# A nanobody against a helical face of a PadR protein

How can a binder cover hydrophobic side chains without burying neighboring charges unpaired? That is the problem a nanobody meets on the largely helical surface of its target, an archaeal transcription regulator PadR N-terminal domain-containing protein.

Target sequence: MVAEHPLANGISVRAFRTGFLKLAILQLVGARPMHGYAIMKEIERLTTSGWRPSPGSIYPTLQELVDSGLLSSRPEGRKQVYEITPLGERVLADALEHTRRGIVSLQKLLDYRPE

Starting nanobody, numbered sequentially rather than by an antibody scheme: EVQLVESGGGVVQPGGSLRLSCAASGFTIDDFLMSWVRQAPGKGPEWVSSIFPKDGKKMYADSVKGRFTISRDNSKNTLYLQMNSLRPEDTALYYCAKDNGPFLSFERSSQGTLVTVSS

All structures and binding changes here are computed, and none has been checked by experiment. Each design modifies the best so far, called the working design.

## Contacts around target Ser68 and Leu87

Binder Phe106 rests against target Ser68. What does tyrosine in place of Phe106 do?

Prediction: The replacement is predicted to be neutral and is not kept. Tyrosine preserves the packing and adds a hydrogen bond to the Ser68 backbone, which may only repay the cost of shedding water.

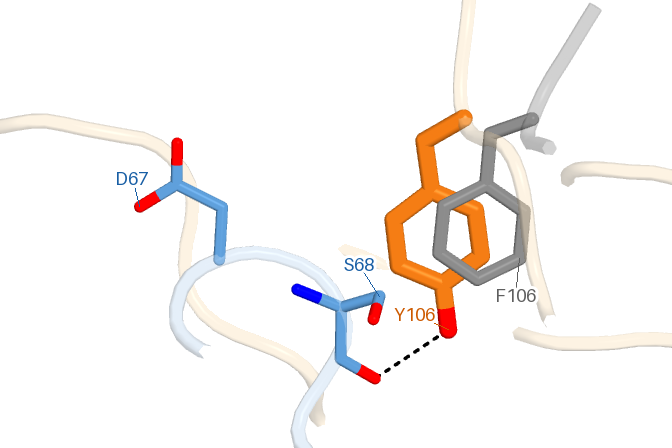
Tyrosine (orange) in place of Phe106 (gray), with target Asp67 and Ser68 (blue). Only one of the repeated predictions is pictured each time, with dashes for its possible hydrogen bonds; a bond that most other predictions lack is treated as absent in the text.

Binder Met59 lies against target Pro86 and Leu87, while Phe103 grazes target Gly19 and Lys22. What follows from valine in place of Met59 and tyrosine in place of Phe103?

Prediction: Predicted affinity falls sharply, and no reliable pose emerges. Valine may lack methionine's reach, but either replacement could be responsible.

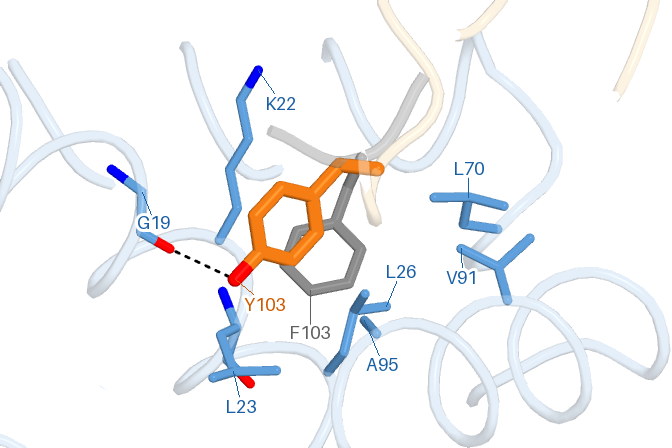
Tyrosine in place of Phe103, with target residues including Gly19 and Lys22.

Binder Phe52 nestles among target Leu87, Arg90 and Val91. How does tryptophan in place of Phe52 fare?

Prediction: It is computed to be highly unfavorable, leaving the pose uncertain. The patch may require phenylalanine's particular shape.

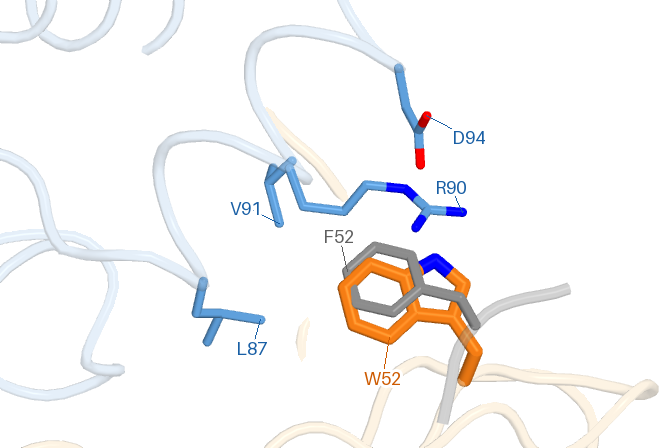
Tryptophan in place of Phe52, with target Leu87, Arg90 and Val91.

Binder Ser105 hydrogen-bonds to target Lys22, and Phe106 touches target Ser68. What about glycine in place of Ser105 with glutamate in place of Phe106?

Prediction: The pair is predicted to destabilize the complex greatly, with no dependable placement. Losing the hydrogen bond, the ring or both could explain this.

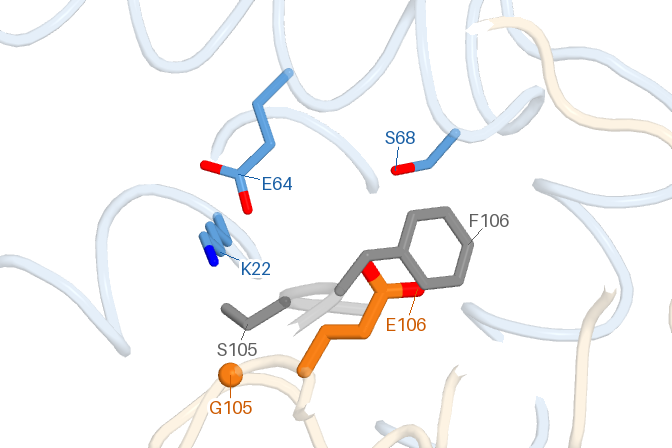
Glycine and glutamate in place of Ser105 and Phe106, with target Lys22, Glu64 and Ser68.

## The CDR2 and CDR3 loops

Binder Asp55 forms a salt bridge with target Arg90, and Leu104 meets target Leu70 and Val91; binder Lys54 and Phe103 make little contact. What happens with proline in place of Lys54, glutamate in place of Asp55, arginine in place of Phe103 and valine in place of Leu104?

Prediction: This design is inferior by the score. Without a trustworthy pose, the contacts cannot identify the cause.

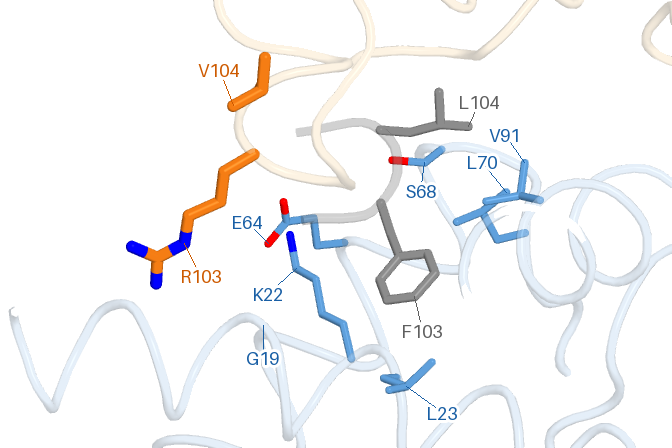
Arginine and valine in place of Phe103 and Leu104, overlaid on the earlier pose, with target Lys22, Leu70 and Val91.

Binder Gly101 has no steady target contact. What comes of tyrosine in place of Gly101?

Prediction: Predicted affinity rises, and this becomes the working design. The ring lies against target Asp94, while binder Pro102 gains target Ala95 and His98, and binder Leu104 gains target Lys22. Tyrosine probably fills vacant space and helps seat the loop.

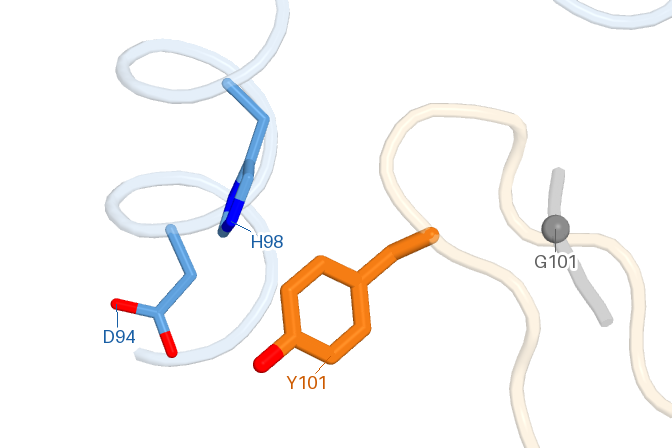
Tyrosine in place of Gly101, with target Asp94 and His98.

At the contact with target Leu87, Arg90 and Val91, what does asparagine in place of Phe52 do?

Prediction: It is predicted to be strongly deleterious, and the pose is unresolved. A small polar amide probably covers this patch poorly.

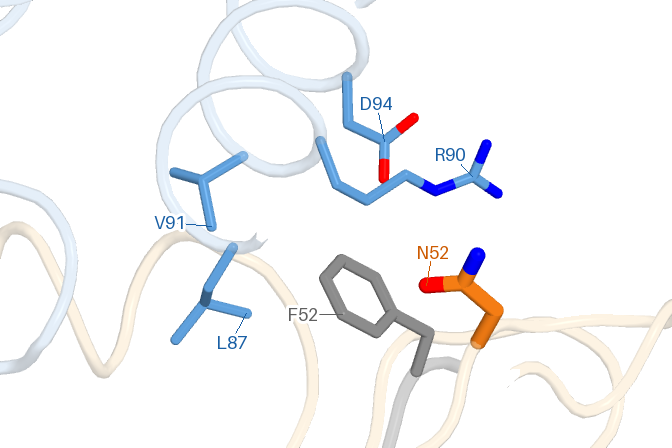
Asparagine in place of Phe52, with target Leu87, Arg90 and Val91.

In the binder, Asp55 pairs with target Arg90, Pro102 meets target Ala95 and His98, Phe103 brushes target Lys22, and Phe106 covers target Ser68 and Leu70. What about leucine in place of each of Asp55, Pro102 and Phe103, plus tyrosine in place of Phe106?

Prediction: Predicted affinity falls steeply, with no convincing pose. Losing the salt bridge or proline's rigidity may contribute.

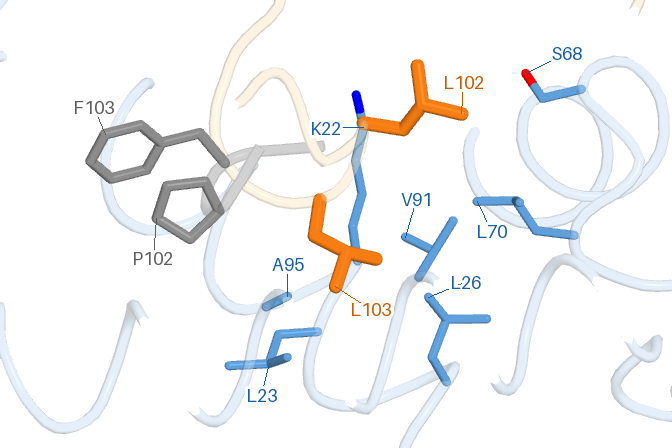
Leucines in place of Pro102 and Phe103, with target residues including Lys22 and Ala95.

Binder Leu104 leans on target Lys22 and hydrogen-bonds to it through the backbone. How does arginine in place of Leu104 fare?

Prediction: It is computed to be unfavorable. The hydrogen bond survives, but the packing goes and the pose shifts: binder Phe103 gains target Gly19, while Pro102 loses target His98. Repulsion between arginine and lysine is a plausible cause.

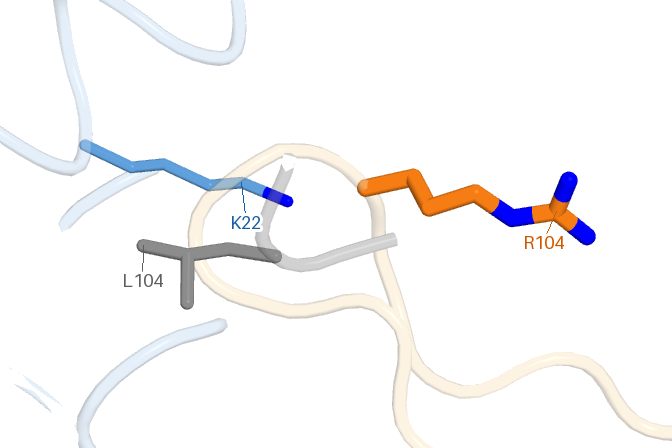
Arginine in place of Leu104, with target Lys22 and the old binder overlaid on the new pose.

Binder Phe52 still sits among target Leu87, Arg90 and Val91. What does tyrosine in place of Phe52 change?

Prediction: The design is far inferior by the score and cannot be placed reliably. Even one added hydroxyl seems to spoil the fit.

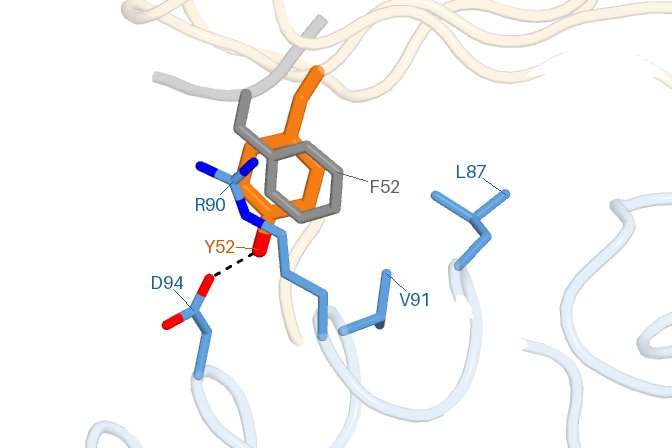
Tyrosine in place of Phe52, with target Leu87, Arg90 and Val91.

And glutamate in place of Phe52, beside the same target residues?

Prediction: It is predicted to destabilize the complex severely, again without a clear pose. Any attraction to target Arg90 apparently cannot replace the ring's packing.

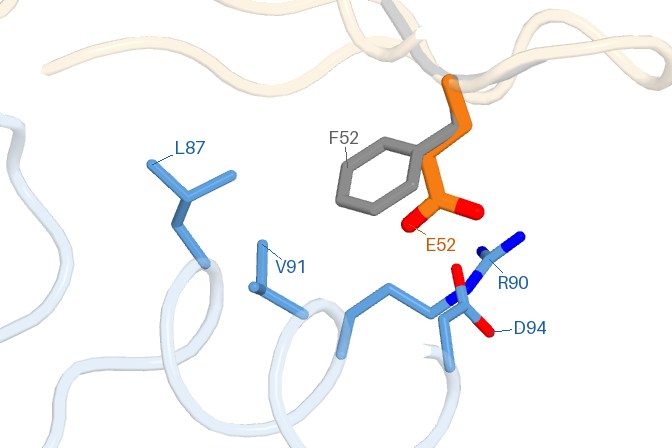
Glutamate in place of Phe52, overlaid on the earlier pose, with target Leu87, Arg90 and Val91.

## CDR3 and the interface rim

In the binder, Ile29 has no steady contact, Lys57 grazes target Arg90, Phe103 grazes target Lys22, and Phe106 covers target Ser68 and Leu70. What results from phenylalanine in place of Ile29, glutamate in place of Lys57, glycine in place of Phe103 and tyrosine in place of Phe106?

Prediction: The combination is predicted to be beneficial, and all four carry forward. Glu57 forms a salt bridge with target Arg90, Tyr106 meets target Glu64 and Ser68, Gly103 skims target His98, and Phe29 still lacks a partner. The charge reversal is a plausible explanation, though no design isolates it.

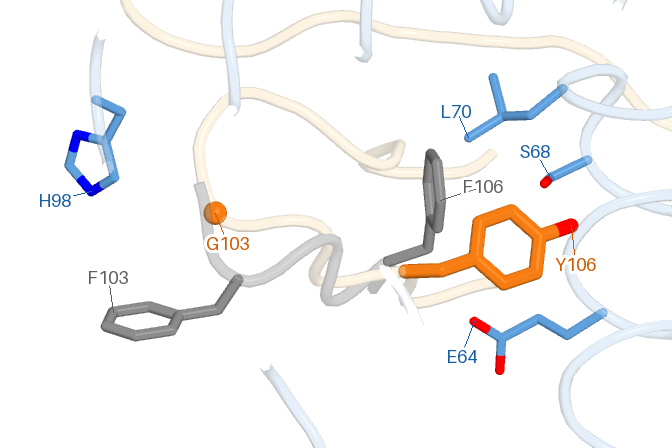
Glycine and tyrosine in place of Phe103 and Phe106, with target Glu64, Ser68 and His98.

Binder Asn100 hydrogen-bonds to target Ser68 and touches target Leu70; Tyr106 covers target Glu64 and Ser68. What about serine in place of Asn100 and glutamate in place of Tyr106?

Prediction: Predicted affinity falls greatly. Ser100 makes no steady contact, and Glu106 trades packing for a hydrogen bond to target Ser68. Lost packing or repulsion from target Glu64 may be responsible.

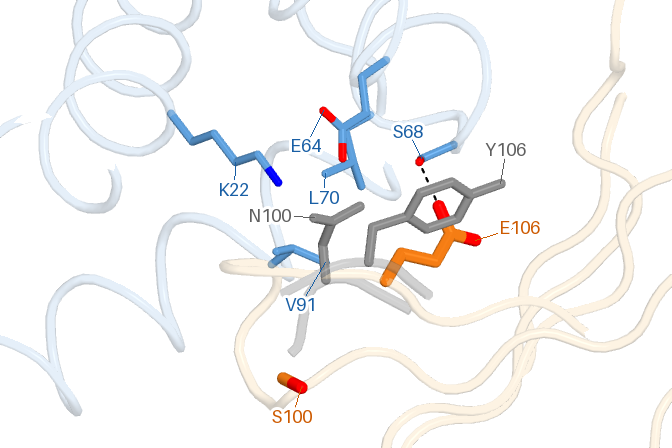
Serine and glutamate in place of Asn100 and Tyr106, with target Glu64, Ser68 and Leu70.

Binder Phe32 has no steady contact, and Asp99 only brushes target Ser68. What do leucine in place of Phe32 and threonine in place of Asp99 do?

Prediction: The result is superior by the score and becomes the working design. Neither new residue steadily touches the target, but binder Tyr101 gains target Ala95 and His98, while contacts with target Leu26 and, from binder Ser50, with Leu87 lapse. An indirect change in loop shape is possible.

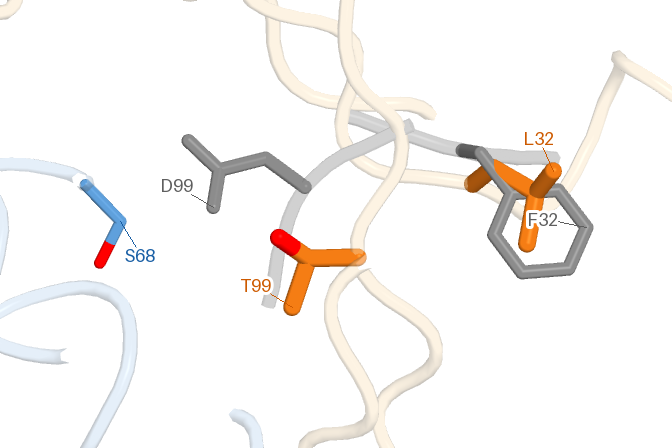
Leucine and threonine in place of Phe32 and Asp99, with target Ser68.

## CDR3 across the target helices

Binder Tyr101 spans target Val91, Asp94, Ala95 and His98, hydrogen-bonding to Asp94. How does phenylalanine in place of Tyr101 compare?

Prediction: Predicted affinity is about unchanged, so tyrosine stays. Phenylalanine loses the hydrogen bond and the Ala95 contact but keeps the rest, suggesting that the ring matters most.

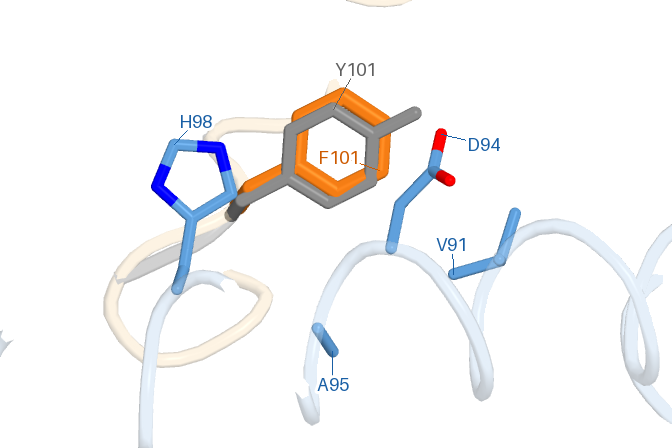
Phenylalanine in place of Tyr101, with target Val91, Asp94, Ala95 and His98.

Binder Thr99 and Glu107 lack steady contacts, Gly103 skims target Gly19 and Lys22, and Tyr106 covers target Glu64 and Ser68. What about aspartate in place of Thr99, leucine in place of Gly103, phenylalanine in place of Tyr106 and isoleucine in place of Glu107?

Prediction: The set is predicted to be deleterious. Of the four, only Phe106 steadily touches the target, at Ser68 and Leu70. The contacts offer no clear explanation.

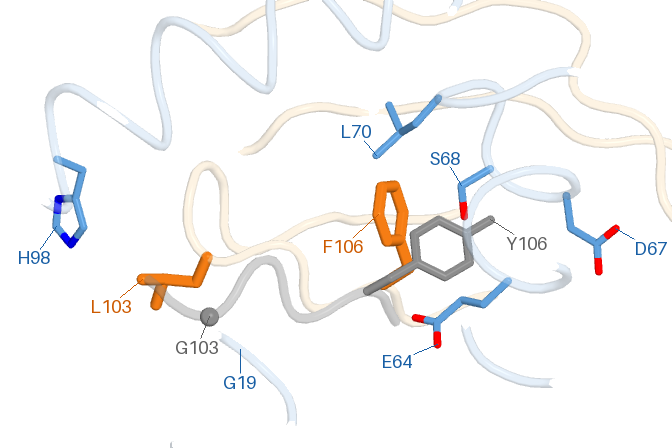
Leucine and phenylalanine in place of Gly103 and Tyr106, with target Glu64, Ser68 and Leu70.

From those same starting contacts, with binder Leu32 also lacking a partner, what follows from aspartate in place of Thr99 and phenylalanine in place of each of Leu32, Gly103 and Tyr106?

Prediction: These reversions are computed to be unfavorable. Binder Trp47 regains a backbone hydrogen bond with target Asp67, but Phe106 misses target Glu64, and binder Tyr101 and Leu104 lose target Ala95. The loop may sit less snugly.

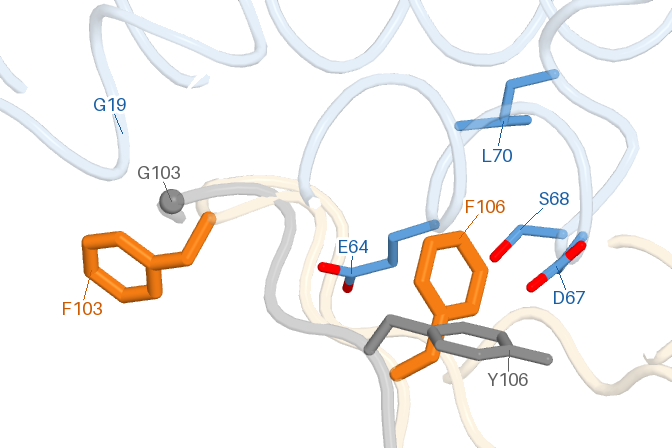
Phenylalanines in place of Gly103 and Tyr106, with target Gly19, Glu64 and Ser68.

In the binder, Asp55 pairs with target Arg90, Tyr101 lies along the helix bearing target Asp94, Gly103 skims target Gly19 and Lys22, and Leu104 meets target Lys22 and Ala95. What happens with serine in place of Asp55, aspartate in place of Tyr101, asparagine in place of Gly103 and phenylalanine in place of Leu104?

Prediction: Predicted affinity falls sharply, and the pose is in doubt. Possible causes include the lost salt bridge and an acid replacing the ring beside target Asp94.

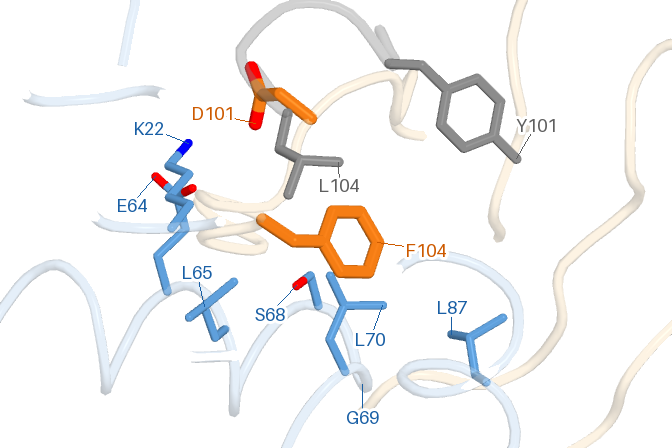
Aspartate and phenylalanine in place of Tyr101 and Leu104, overlaid on the earlier pose, with target Lys22, Ser68 and Leu70.

## The whole interface

The best design, far superior to the start by the score, carries the new residues Phe29, Leu32, Glu57, Thr99, Tyr101, Gly103 and Tyr106.

Final sequence: EVQLVESGGGVVQPGGSLRLSCAASGFTFDDLLMSWVRQAPGKGPEWVSSIFPKDGEKMYADSVKGRFTISRDNSKNTLYLQMNSLRPEDTALYYCAKTNYPGLSYERSSQGTLVTVSS

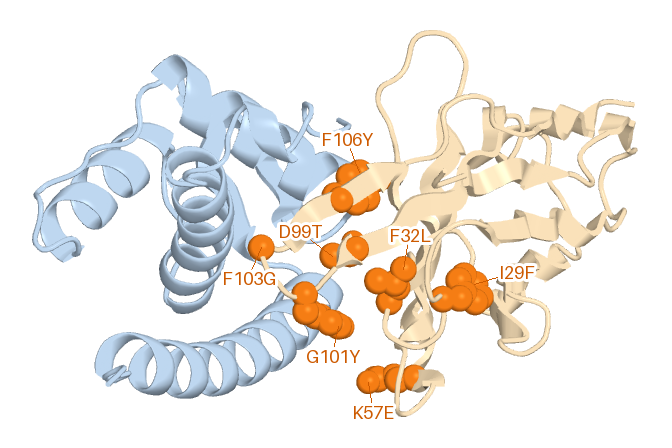
The final complex, with the target pale blue, the binder pale orange and the changed side chains as orange spheres.

The predictions favor phenylalanine at binder position 52, against target Leu87, Arg90 and Val91, with binder Trp47 and Met59 also covering Leu87. They favor an aromatic ring at 101, along the helix bearing target Asp94 and His98, with its hydroxyl optional, and leucine over arginine at 104, beside target Lys22.

Less certainly, because the evidence comes from combined replacements, they favor acids at binder positions 55 and 57 around target Arg90, glycine at 103, and asparagine at 100 and a ring at 106 beside target Ser68. Leucine at 32 and threonine at 99 may help indirectly.

The predictions argue against larger or more polar side chains at 52, positive charge at 104, and combinations that exchange the ring at 101 or 106 for an acid.